Editing a nanobody against the TrpR-like protein YerC/YecD

Target, YerC/YecD from Bacillota (possibly one domain of it): MKKELHHSGSEAFYETVLKLKDADECRHFFEDICSAHELRTIEQRFQLLYLLTCGNSYSEIEAETGASSATISRASRQLNNSHCGIAGIIARSAK

Starting nanobody: QVKLQESGGGLVQPGESLTLSCAVSVRGFILYKMGWYRQAPGKQREMVASIIGTIILNYLDSVKGRFTVSRDNTKNTVKLQMNSLKPEDTAIYYCNAHNLFSYDREEYWGQGTQVTVSS

Structure prediction before any mutation:
């Protein structure tokens, strides 16, 4: 089994995430378990995936977020190779 | 900081059309969910349409098929095309901007534009 996927507490972690009650509790949970750098990285990735899913062009995203074209291209490839259909999850949540 | 200015309201006959426009003064316009809300006398303000990016659209059931929301990210504008207007659509229409990525859930409103459909 790959080291990155199901190390100690993987099941407990995801089951706990499913129990978070609202956005404030969720934010505090991740603030408690992530370094500031880790959280910013995750949030930036999510932002790029979100904006791409919502129909924004690379040039729009580059101009408004400051992300490099290489970073945006990587996020676009992640959408194409997504394990869980993250574009569908984002679209469902955006409504 | 963020300024929204609606235009395009007026008095029309049933069955006619109007286009509302909202000019948005903001940096990072694409980071905002844009919406149109309306408030008729004696009623609560209700969402009419919303748009995230250019393709994530949501509509109040009673206007679906008649109203179309769109945005132009190069001009920082949002439009509401209102077709087949009915007396029930009479209200003050407000443009709304909601920052999708701020922790403080920044939300901004225009001053509104009156739409009156004669009965």
């Amino acid at each position: 089994m790959k080291k990155e996927l199901h190390h100690s507490g993987s099941e407990a972690f995801y089951e706990t995430v499913l129990k978070l009650k609202d956005a404030d509790e969720c934010r505090h949970f991740f603030e408690d378990i992530c370094s500031a750098h880790e959280l910013r990285t995750i949030e930036q990735r999510f932002q790029l995936l979100y904006l791409l899913t919502c129909g924004n062009s690379y040039s729009e995203i580059e101009a408004e977020t400051g992300a490099s074209s290489a970073t945006i291209s990587r996020a676009s490839r992640q959408l194409n190779n997504s394990h869980c259909g993250i574009a569908g999850i984002i679209a469902r949540s955006a409504k | 900081q963020v300024k929204l200015q609606e235009s395009g309201g007026g008095l029309v006959q049933p069955g006619e059309s109007l286009t509302l426009s909202c000019a948005v003064s903001v940096r990072g316009f694409i980071l905002y969910k844009m919406g149109w809300y309306r408030q008729a006398p004696g009623k609560q303000r209700e969402m009419v349409a919303s748009i995230i990016g250019t393709i994530i659209l949501n509509y109040l059931d009673s206007v679906k098929g008649r109203f179309t929301v769109s945005r132009d990210n190069t001009k920082n504008t949002v439009k509401l095309q209102m077709n087949s207007l009915k007396p029930e659509d009479t209200a003050i229409y407000y443009c709304n901007a909601h920052n999708l990525f701020s922790y403080d859930r920044e939300e901004y409103w225009g001053q509104g534009t009156q739409v009156t459909v004669s009965s």

The site was mostly helical, with a loop at target Gly55 and Asn56. The binder's CDR1 lay against target Leu51, Asn56, Glu60, Ile61 and Glu64, and its CDR2 against Cys54, Gly55 and Ala94. CDR3 reached target Asp24, Arg27, Gln47, Tyr50 and Leu51, while framework Asn73 hydrogen-bonded to target Asn56 and Glu60. Numbering runs sequentially along each chain, not by an antibody scheme. All structures and outcomes here were computed, and none was confirmed by experiment.

With G28Y and I56E, predicted binding went down from the starting design. In CDR1, Gly28's backbone hydrogen bond to target Glu64 gave way to simple contact from the tyrosine. In CDR2, Ile56 had rested on target Cys54 and Ala94, whereas glutamate found no steady partner. A charge probably suited that nonpolar patch poorly, though either edit could have been responsible.

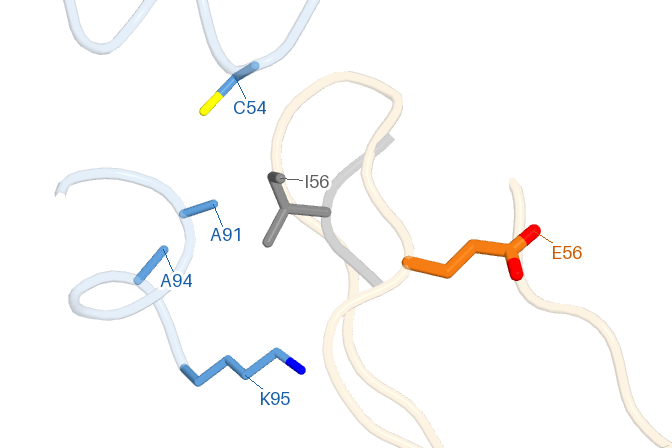
I56E near target Cys54, Ala91, Ala94 and Lys95, with the old side chain gray, the new one orange and target residues blue. Here and below, any dashes link polar atoms that lie close in one sampled model; the text goes by what most predictions agree on, which may be fewer bonds.

F29H and Y103K, placed in the starting design, shifted predicted binding unfavorably. Phe29 in CDR1 had only grazed target Glu64, and Tyr103 in CDR3 had leaned on target Arg27. The mutant could not be placed reliably, so its contacts were unknown, but lysine beside arginine may have brought like charges together.

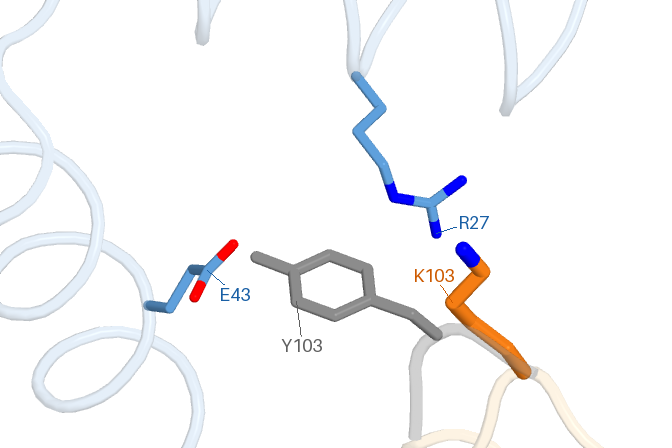
Y103K with target Arg27 and Glu43.

The I56L and L100I form was predicted to grip about as tightly as the start, which remained the best design so far. Leu56 kept target Cys54 and exchanged Ala94 for Ala91, while Ile100 in CDR3 still met target Tyr50. Binder Ile30 lost target Ile61. Both patches appeared to accept a reshaped hydrophobic side chain.

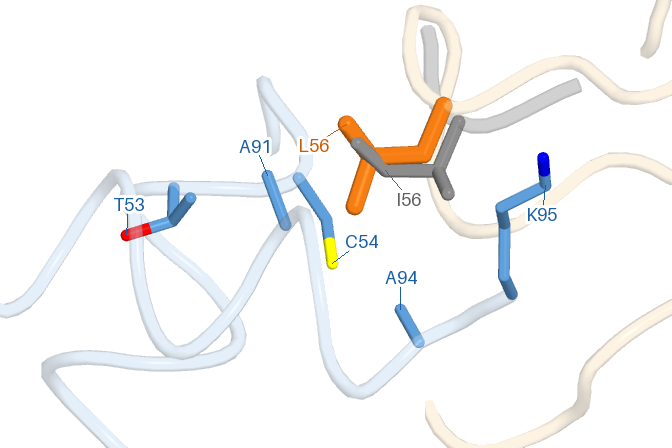
I56L with target Cys54, Ala91 and Ala94.

With G28S and T54F, predicted binding fell. Both original residues had made backbone hydrogen bonds, Gly28 to target Glu64 and CDR2 Thr54 to the backbone of target Cys54. No dependable arrangement emerged for the mutant. Larger side chains may have disturbed these close approaches, but their effects could not be separated.

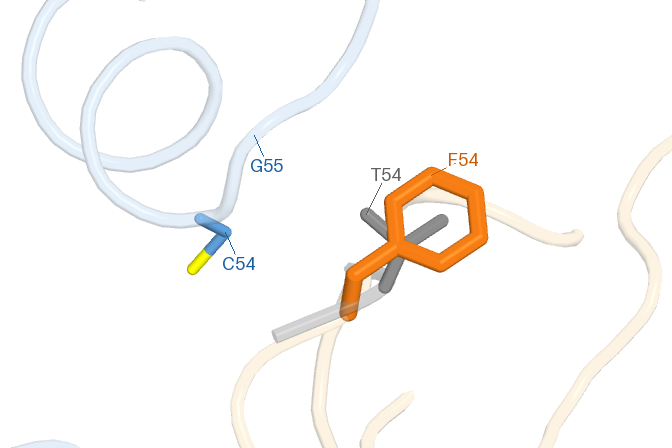
T54F with target Cys54 and Gly55.

Putting I56L and F101L into the starting design moved predicted binding unfavorably and left the binder's position uncertain. Phe101 in CDR3 had covered target Gln47, Tyr50 and Leu51. Since I56L had been tolerated in another pairing, the likelier cause was the loss of that broad aromatic face.

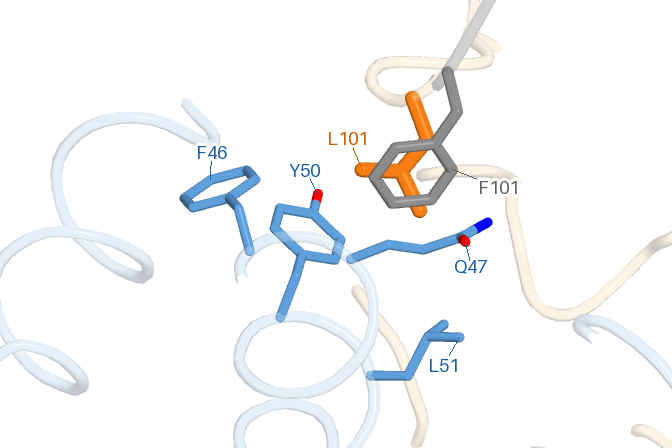
F101L with target Gln47, Tyr50 and Leu51.

The L57D and F101N form was predicted to grip far less tightly, and no clear complex emerged. Leu57 in CDR2 had only brushed target Lys95. Small, polar asparagine would be a poor substitute for Phe101 against target Tyr50 and Leu51, although the new aspartate may also have contributed.

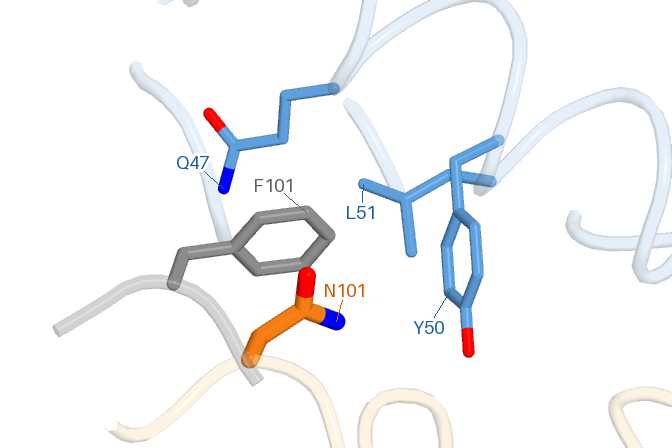
F101N with target Gln47, Tyr50 and Leu51.

With G53K alone, predicted binding dropped steeply. Gly53 in CDR2 had made only glancing contact with target Cys54 and Asn56, and the mutant had no trustworthy placement. The glycine may have mattered because it left room at a close approach, or allowed a backbone turn that other residues resist.

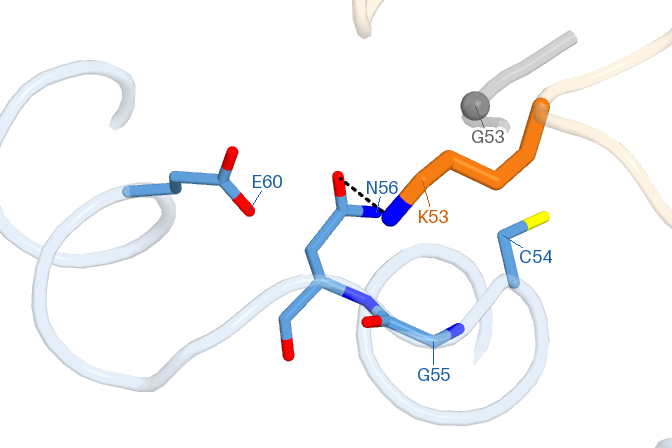
G53K with target Cys54, Gly55, Asn56 and Glu60.

G53W and I55L, added to the starting design, shifted predicted binding very unfavorably. Ile55 in CDR2 had lain against target Cys54 and Gly55, and the mutant's contacts could not be established. Given the lysine result, bulk at binder position 53 was the main suspect.

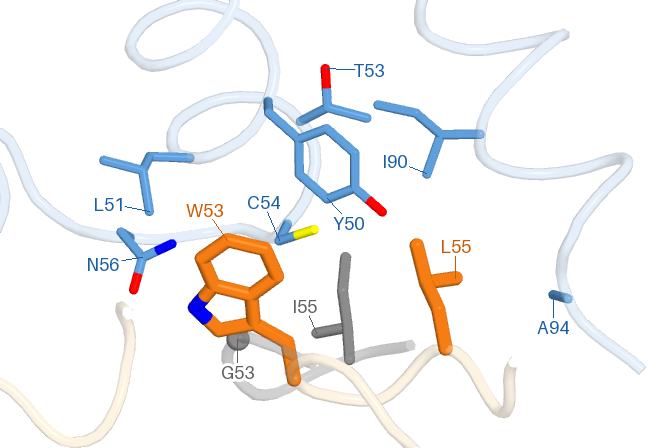
G53W and I55L with target Leu51, Thr53, Cys54 and Asn56.

The L31F and L57M form was predicted to grip more tightly and became the best design so far. Leu31 in CDR1 had touched only target Leu51, whereas phenylalanine also reached Glu64 and Thr65. Met57 had no lasting contact, and binder Thr54 gained a hydrogen bond to the backbone of target Gly55. The ring's wider coverage was a plausible explanation, though neither edit was tried alone.

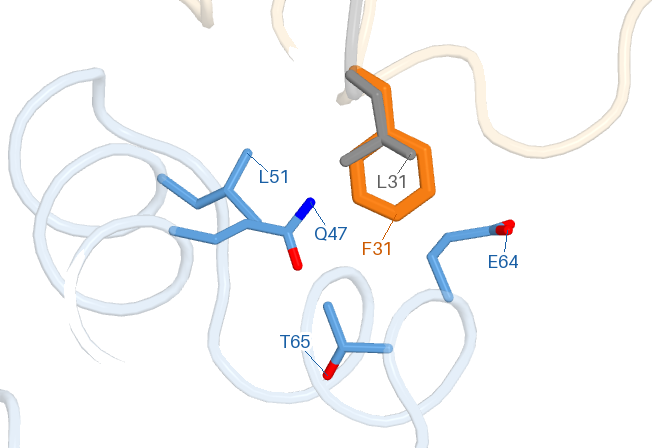
L31F with target Leu51, Glu64 and Thr65.

With I55L and L100V added to that design, predicted binding rose again, and both were carried forward. Leu55 kept the contacts with target Cys54 and Gly55 and added a backbone-to-backbone hydrogen bond with Cys54. Val100, like the leucine before it, met target Tyr50. Moving the branch point at position 55 may have let the backbones pair more closely, but the credit could not be divided.

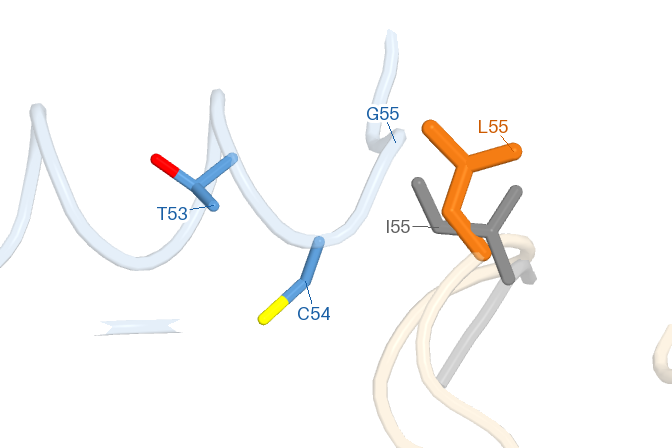
I55L with target Thr53, Cys54 and Gly55.

F31Y and G53S, placed in the best design so far, shifted predicted binding unfavorably. Tyr31 kept the phenylalanine's contacts and hydrogen-bonded to the backbone of target Glu64, while Ser53 pressed against target Cys54 and binder Phe101 gained target Phe46. However, binder Thr54 lost its backbone bond to Cys54, and Ile30 lost target Glu60 and Ile61. Even serine may have nudged CDR2 out of place, although the tyrosine could have shared the blame.

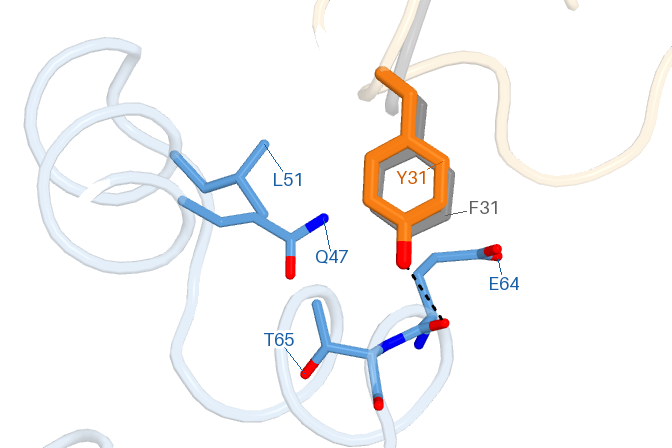
F31Y with target Gln47, Leu51, Glu64 and Thr65.

The G28A form was predicted to grip about as tightly as the best design so far and was not kept. By this stage Gly28 only skimmed target Glu64. Alanine made fuller contact there, and binder Phe31 picked up target Gln47. A methyl group apparently fitted without adding much.

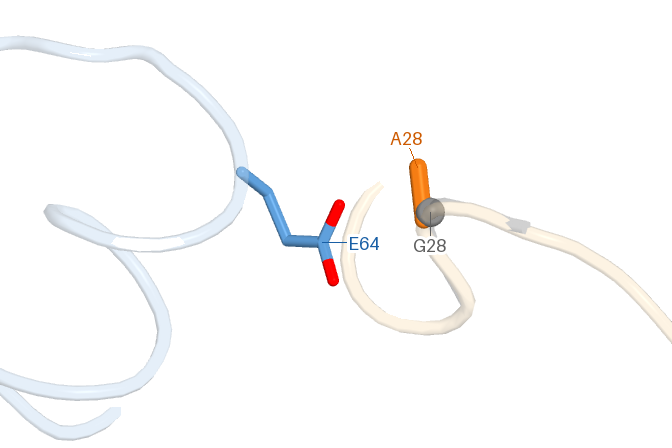
G28A with target Glu64.

With G28H and G53F, predicted binding fell sharply, and the binder could not be positioned with any certainty. Rings replaced glycines that had sat lightly against target Glu64 and against Cys54 and Asn56, respectively. The result fitted crowding at binder position 53, but left the histidine's own effect unknown.

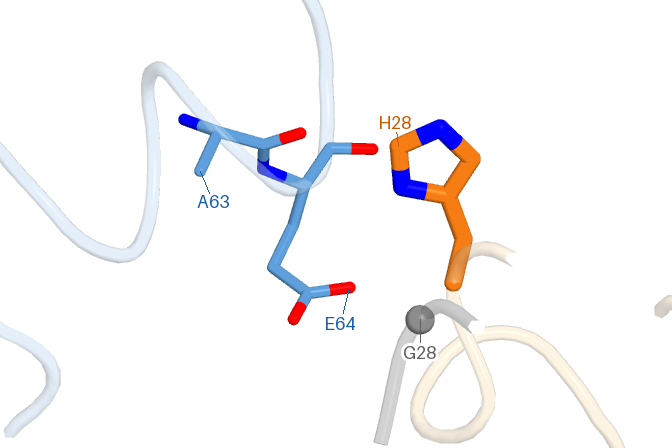
G28H with target Ala63 and Glu64.

Introducing I52V and G53D into the best design so far moved predicted binding very unfavorably, again without a reliable complex. Ile52 in CDR2 had contacted target Tyr50, Cys54 and Ala94. Valine was a modest trim, so the loss of Gly53 seemed the likelier cause, whatever the charge of its replacement.

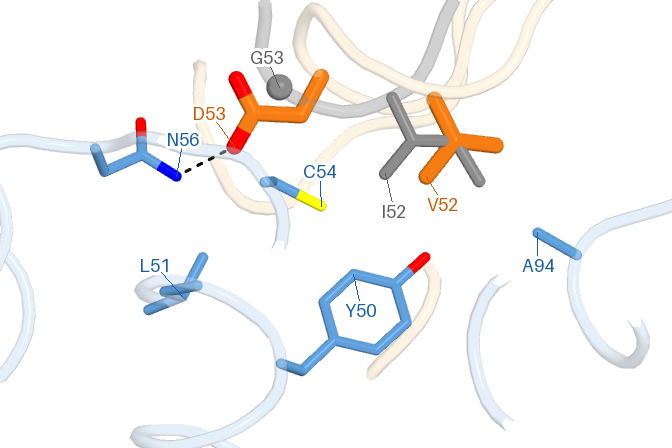
I52V and G53D with target Tyr50, Cys54, Asn56 and Ala94.

The I52A form was predicted to grip more tightly and became the best design so far. Alanine kept target Cys54 but gave up Tyr50 and Ala94. In exchange, binder Lys33 hydrogen-bonded to the backbone of target Ala94, and binder Ile56 gained Ala94 and Lys95. Removing bulk probably let these neighbors settle against the target's C-terminal end, which also suggested that valine had not caused the preceding loss.

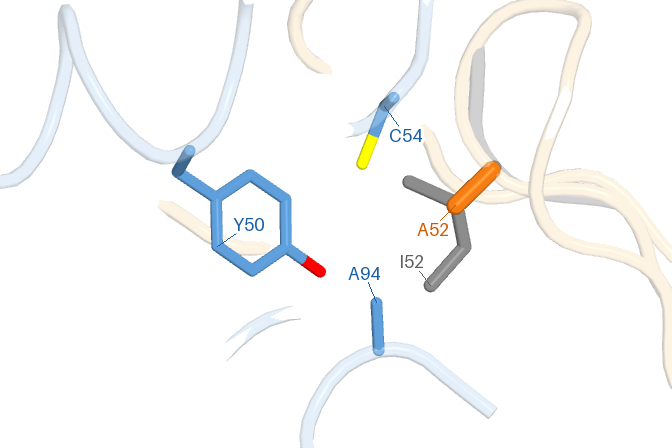
I52A with target Tyr50, Cys54 and Ala94.

With F31H, predicted binding went down, so Phe31 stayed. Histidine still touched target Leu51 and Glu64 and formed a hydrogen bond to Gln47, but it lost Thr65. The new bond apparently did not make up for a smaller, more polar ring beside the leucine.

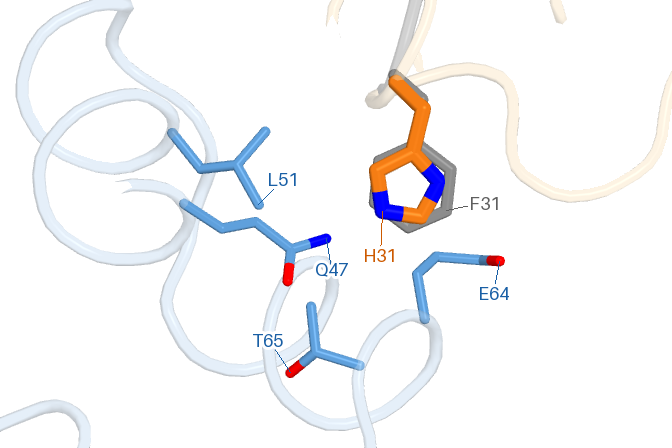
F31H with target Gln47, Leu51, Glu64 and Thr65.

The best design overall carried L31F, I52A, I55L, L57M and L100V. It had a confidently modelled interface and was predicted to bind far better than the start.

Final nanobody: QVKLQESGGGLVQPGESLTLSCAVSVRGFIFYKMGWYRQAPGKQREMVASIAGTLIMNYLDSVKGRFTVSRDNTKNTVKLQMNSLKPEDTAIYYCNAHNVFSYDREEYWGQGTQVTVSS

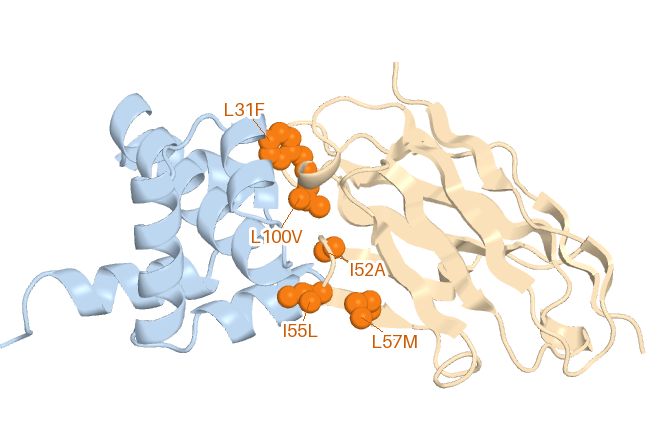
The whole final complex, with the target pale blue, the binder pale orange and side chains that differ from the start as orange spheres.

For this target, the predictions favored hydrophobic cover around its Tyr50 and Leu51. That came from binder Ile30, which also stretched to target Glu60 and Glu64, from phenylalanines at binder positions 31 and 101, and from an aliphatic residue at 100. They also favored a close CDR2 fit around target Cys54 and Gly55, with a small Ala52, Gly53 left intact, and backbone hydrogen bonds from Thr54 and Leu55. Binder Lys33 and a hydrophobic residue at 56 engaged the target's end at Ala94 and Lys95. At the edges, binder Asn73 kept its hydrogen bonds to target Asn56 and Glu60, and Tyr103 stayed against target Arg27.

The clearest thing to avoid was replacing binder Gly53, followed by a more polar ring at 31. On the weaker evidence of paired edits, the predictions also disfavored losing the ring at 101 or 103, a charge at 56, bulk at 54, and anything larger than alanine at 28.